# Fitting a helical minibinder to a Bacteroidales serine-protein kinase

The site on this Bacteroidales serine-protein kinase poses a problem of mixed chemistry. Its helices expose methionine, leucine and isoleucine right beside lysine and glutamate, so a binder has to cover greasy surface while accommodating charges that are costly to remove from water.

Target sequence: MRYQNHLTLPNDVQEVPQLNAFVDEVCETAGLDMSTTMKINLAIEEAVVNVMNYAYPNGKGDVDIDAQINDEHLKFVISDSGTPFDPTVKAEVDTTLSAEQRSIGGLGIHLIRQIMDTINYERVDNKNLLTLSKIITKK

Starting 66-residue minibinder: NVAEEREREQYRIIREFLRAVVLEEFDNPNGSDEALERIVSYYRQILIDNGFDTSKLDFKAKVILQ

The two are predicted to dock like this:
């Protein structure tokens, strides 16, 4: 592992700019071009906002973002201590939803899957762990 | 606050633009830059209609259409 970093955010969408800055820095360190960086930033934002919407329905909590870079992968692990919620099992998109409803997170997992190479969910030690990875072997 | 709400509204429009670009590229992987340029023009006009400058969107469009 060549690089790692960590960000903790309160469960508040006002923190999204700090998330964006963190992800941009990680992608720059990984040597990714601007277009790829912008897409990965969009995917991570979708994943984190989804946690903010579902993990703490009537309360407050934190979202942890761990980033790792090795020779082959850029990896983000997004975790929370909220209620169990596996975003990967909601595979069907309800095409009767308005574009606005779909953009507020109803299609977030679909978008993430188009951008990232792998997505994995686990529930471990009362935490939700969502792992997103991108292959970076451009050599 | 009003300035913060305006800034969030601008970012929301730009985020929807990026989403539309990614979905268009997925739906039409052999598509032309013309489809992407139509998406750019559409969201650019939304910014203008809502009284926002277009510089943030124009930069992102330049990166995407390179």

All structures and outcomes here are computational predictions, untested by experiment. Each mutant is made from the best design so far and compared with it, and its mutations carry forward only where I say so.

## 1. V22I, E25I and N30D

Binder Val22 sits against target Lys39, Leu111 and Ile115, binder Glu25 forms a salt bridge with that lysine, and the binder's loop residue Asn30 has no steady contact. The mutant comes out far behind in the prediction, with no reliable placement on the target. Crowding at position 22 is one possibility, but the mutations cannot be separated.

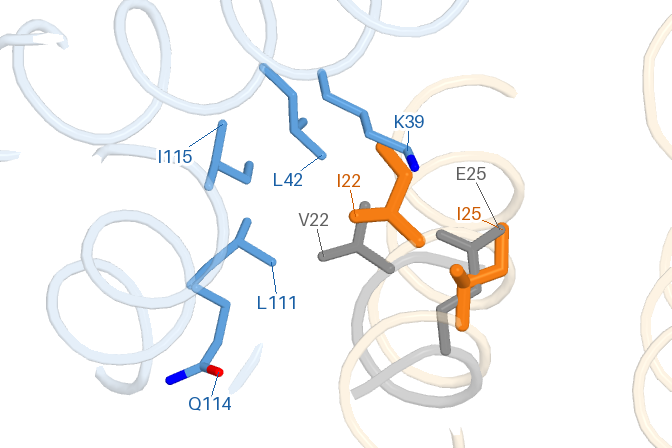
V22I and E25I overlaid on the earlier pose, with old side chains gray, new ones orange, and target Lys39, Leu42, Leu111, Gln114 and Ile115 blue. Each close-up shows one of several predicted models, with close polar atoms joined by dashes; a bond that most other predictions lack is treated as absent in the text.

## 2. F26H

Phe26, in the binder's first helix, rests on target Gln114. Histidine here is predicted to weaken binding, and the pose becomes uncertain. A more polar ring may cover this spot less well.

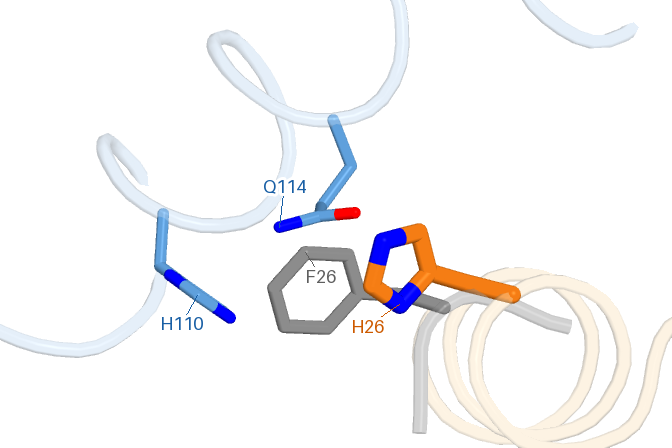
F26H with target His110 and Gln114.

## 3. L18F

Binder Leu18 only grazes target Met38 and Leu42. With phenylalanine, predicted affinity decreases sharply and no clear binding mode remains. Light contact need not mean spare room, and the rigid ring probably does not fit.

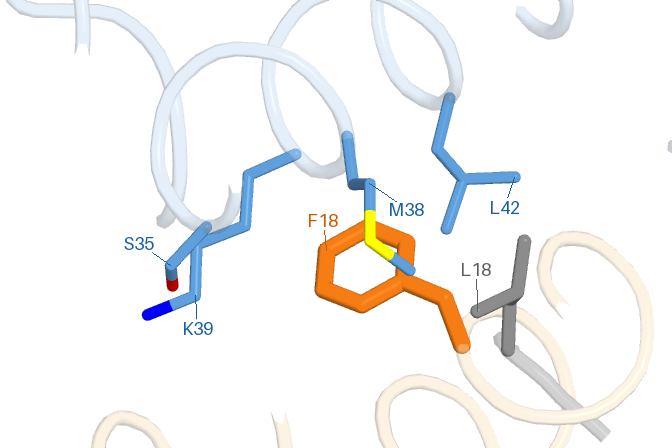
L18F with target Ser35, Met38, Lys39 and Leu42.

## 4. L23S

Binder Leu23 lies against target Leu111. The serine mutant falls behind in the prediction and lacks a dependable pose. A small hydroxyl side chain presumably cannot replace the hydrophobic contact between the leucines.

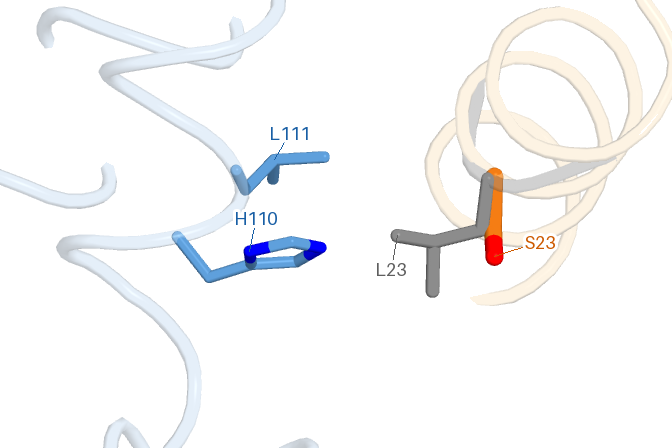
L23S overlaid on the earlier pose, with target His110 and Leu111.

## 5. E25W

Tryptophan replaces binder Glu25, the salt-bridge partner of target Lys39. This is predicted to weaken binding greatly, leaving the docking unresolved. The bulky ring may be at fault, since this swap alone cannot show that the salt bridge is needed.

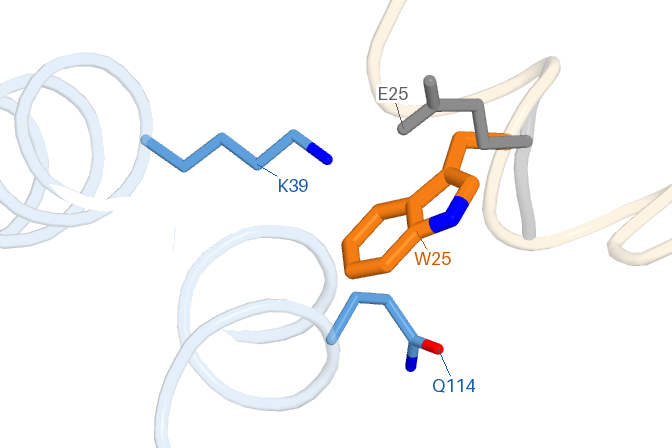
E25W overlaid on the earlier pose, with target Lys39 and Gln114.

## 6. R15N, R19V and V22W

Binder Arg15 pairs with target Glu45 and touches Leu42, while binder Arg19 pairs with target Glu46 and touches Ser103 and Leu111. Binder Val22 meets target Lys39, Leu111 and Ile115. Replacing all three decreases predicted affinity steeply, and no trustworthy pose emerges. Tryptophan in a valine's space is a plausible culprit, though it is not tested alone.

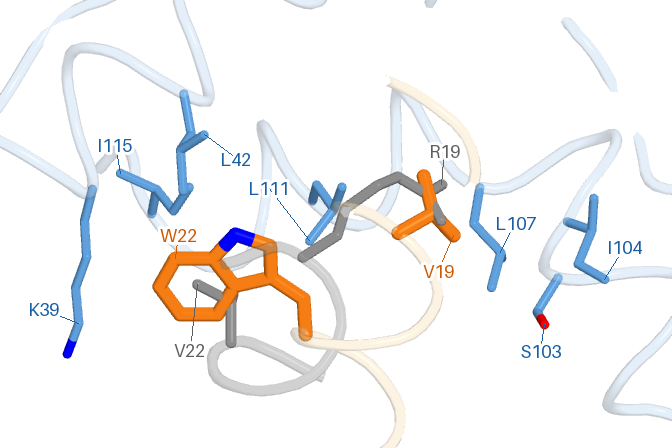
V22W and R19V with nearby target residues, including Lys39, Ser103, Leu111 and Ile115.

## 7. R15F and R19S

These mutations replace the binder arginines that form salt bridges to target Glu45 and Glu46. The mutant comes out far ahead in the prediction, and both carry forward.

Binder Phe15 lies against target Leu42 and Glu45, and binder Ser19 touches target Leu111. Elsewhere, binder Tyr11 gains target Val16 and Glu45, and binder Leu23 gains target His110. In the binder's third helix, Phe59, Lys60 and Val63 lose their packing against target Met34, Met38 and Ser35, respectively.

Exposed salt bridges often yield little net energy, so a ring covering leucine and the carbon stem of glutamate may be worth more. The small serine may also let the helix settle differently. Neither mutation can take the credit alone.

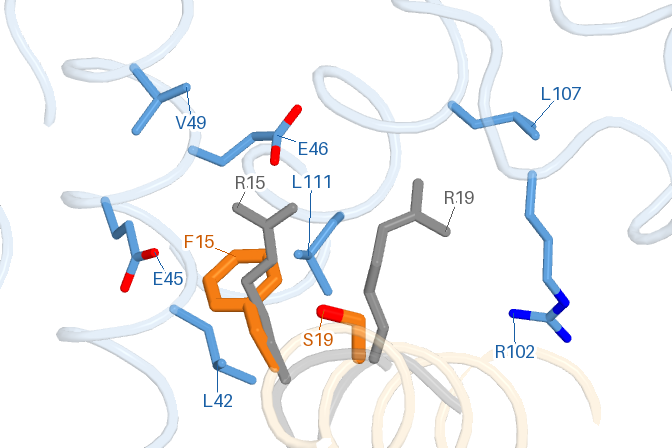
R15F and R19S with nearby target residues, including Leu42, Glu45, Glu46 and Leu111.

## 8. V22K and L23K

Binder Val22 contacts target Lys39, Leu111 and Ile115, and binder Leu23 now contacts target His110 and Leu111. Predicted affinity decreases greatly with the lysines, and the binder finds no convincing position. The likely cost is burying positive charge on hydrophobic surface near the target's own lysine.

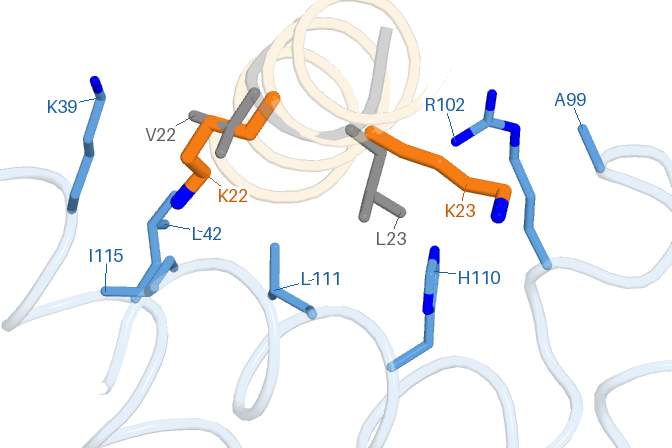
V22K and L23K overlaid on the earlier pose, with target residues including Lys39, His110, Leu111 and Ile115.

## 9. K60D

Lys60, in the binder's third helix, just brushes target Met38. Aspartate comes out behind in the prediction. It does pack against that methionine, but binder Val22 loses contact with target Lys39. A carboxylate is a poor partner for methionine, so the trade may be unfavorable.

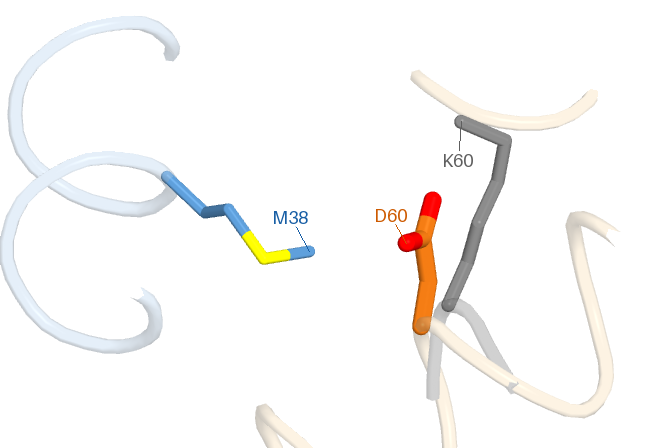
K60D with target Met38.

## 10. I46R

Ile46, in the binder's second helix, makes no lasting contact with the target. Predicted affinity is essentially unchanged, and the mutation is not kept here. Arginine makes no steady contact either, which probably explains the indifference.

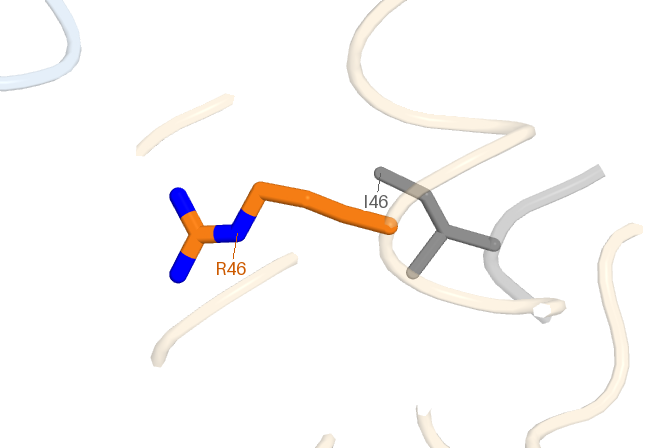
I46R, with no target residue close enough to draw.

## 11. Y11R

Binder Tyr11 touches target Val16 and Glu45 and hydrogen-bonds to target Asn20 and Glu45. Arginine is predicted to strengthen binding and joins the best design so far. It lies against target Pro17, without those hydrogen bonds. The contacts do not explain the gain, though longer-range attraction to the target's acidic residues could contribute.

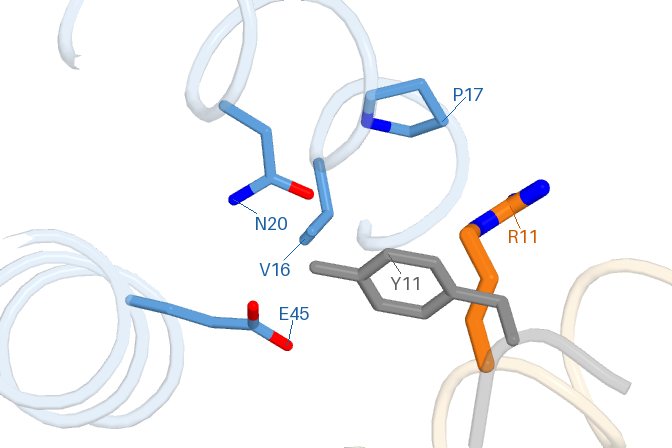
Y11R with target Val16, Pro17, Asn20 and Glu45.

## 12. R11K and F26W

Binder Arg11 rests on target Pro17, and binder Phe26 on target Gln114. Together the swaps land far behind in the prediction, with no settled pose. Each preserves its chemical class, so shape may matter: lysine lacks arginine's flat end group, and tryptophan needs more room than phenylalanine.

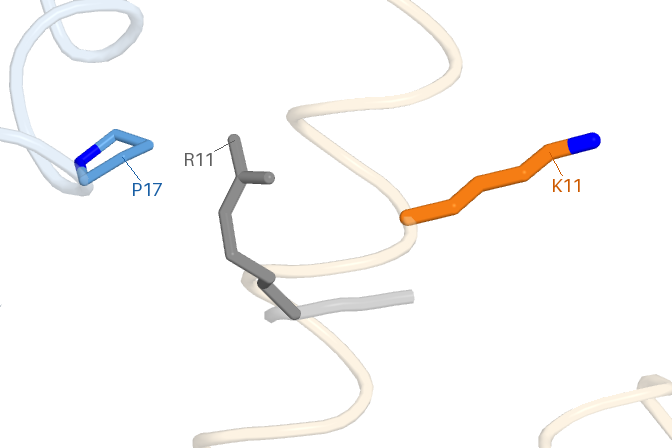
R11K overlaid on the earlier pose, with target Pro17.

## 13. L18I, S19M and V22Q

Binder Leu18 now packs against target Leu42, binder Ser19 against target Leu111, and binder Val22 against target Lys39, Leu111 and Ile115. A large decrease in predicted affinity follows, and the placement is unreliable. Polar glutamine on a greasy patch could be responsible, as could branching at 18 or bulk at 19.

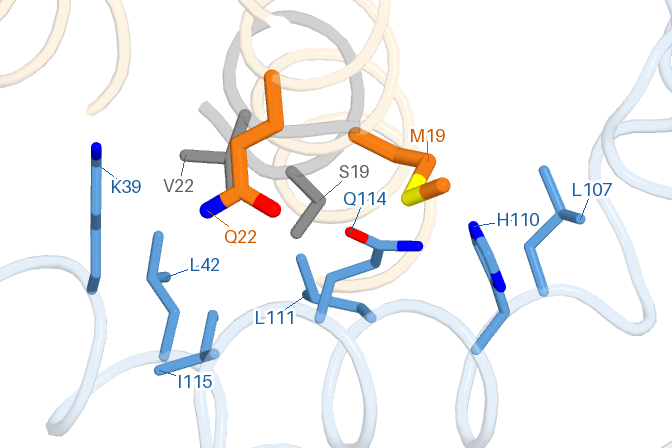
V22Q and S19M with nearby target residues, including Lys39, Leu42, Leu111 and Ile115.

## 14. R11Y and V63I

Binder Arg11, touching target Pro17, reverts to tyrosine, while binder Val63, touching target Met34 and Met38, grows by a carbon. The pair is predicted to weaken binding. Tyrosine regains its hydrogen bonds to target Asn20 and Glu45, and isoleucine adds target Ser35. Given mutant 11, the reversion could account for the loss, leaving the effect of V63I unclear.

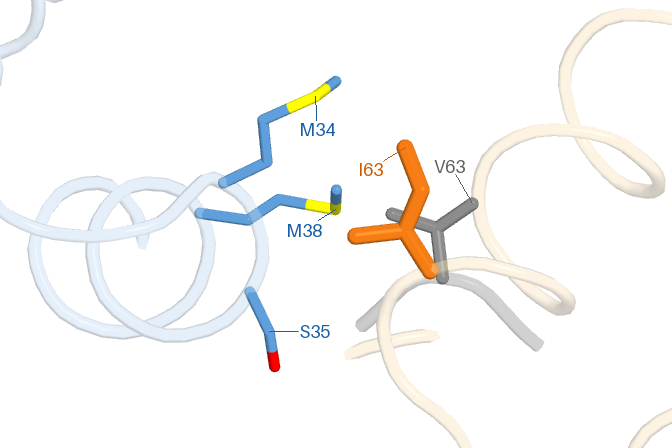
V63I with target Met34, Ser35 and Met38.

## 15. R8M, F15I and I64R

Binder Arg8 contacts target Val13 and Gln14, and binder Phe15 covers target Leu42, Glu45 and Glu46. Binder Ile64 nestles among target Met38, Lys39 and Leu42, with a backbone hydrogen bond to Ser35. In the prediction this mutant comes out far behind, without a well-defined complex. Losing the ring or putting charge on hydrophobic surface might each be enough.

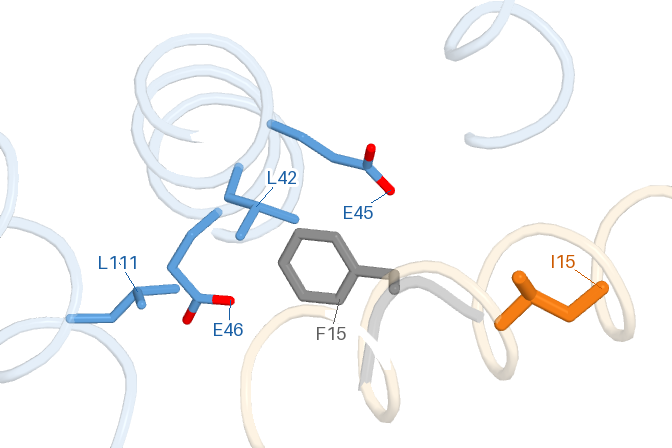
F15I overlaid on the earlier pose, with target Leu42, Glu45, Glu46 and Leu111.

## 16. E25R, F26M and I46R

Binder Glu25 pairs with target Lys39, binder Phe26 touches target Gln114, and binder Ile46 has no steady target partner. Predicted affinity increases, and all three mutations are kept.

Neither new arginine holds a target contact, so the salt bridge is dispensable in this setting. Binder Met26 reaches target Lys39 as well as Gln114, and binder Leu23 also gains that glutamine. Flexible methionine may fit better than a ring. I46R alone is neutral in mutant 10, which points toward the other mutations without separating them.

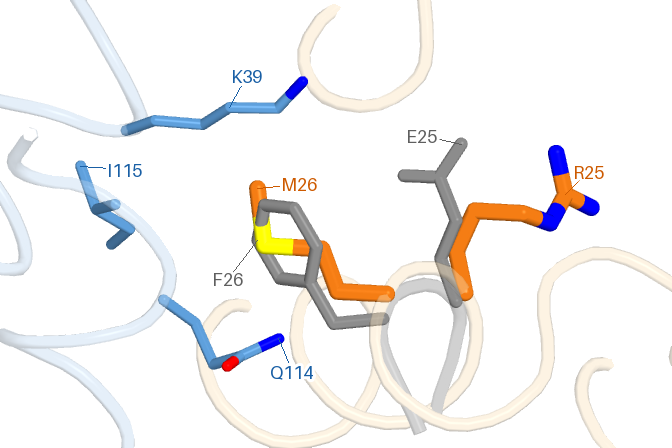
F26M and E25R with target Lys39, Gln114 and Ile115.

## What this target wants from a binder

Mutant 16 is the best overall and comes out far ahead of the start in the prediction. It carries Y11R, R15F, R19S, E25R, F26M and I46R.

Final sequence: NVAEEREREQRRIIFEFLSAVVLERMDNPNGSDEALERIVSYYRQRLIDNGFDTSKLDFKAKVILQ

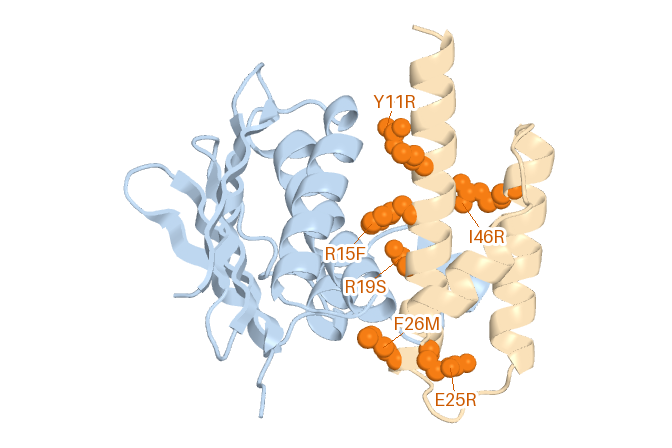
The final complex, with the target pale blue, the binder pale orange, and side chains that differ from the start as orange spheres.

The predictions favor a first helix with a largely nonpolar face of carefully matched size. Binder Phe15 and Leu18 cover target Leu42, a small Ser19 meets target Leu111, and binder Val22 and Met26 lie along target Lys39. Binder Leu23 spans target Leu107, His110, Leu111 and Gln114. From the third helix, binder Val63 and Ile64 add aliphatic packing around target Met38.

Charged residues are favored toward the ends of that face. Arginine beats tyrosine at binder position 11, beside target Pro17. Binder Arg8 touches target Val13 and binder Asp27 hydrogen-bonds to target His110, though neither is tested alone.

On the binder, the predictions argue against phenylalanine at 18, serine at 23, tryptophan at 25, histidine at 26 and aspartate at 60. Valine is the safest choice at 22, where every replacement fares much worse, although always alongside other mutations. Overall, they favor snug hydrophobic coverage over preserving a salt bridge to each charge on the target.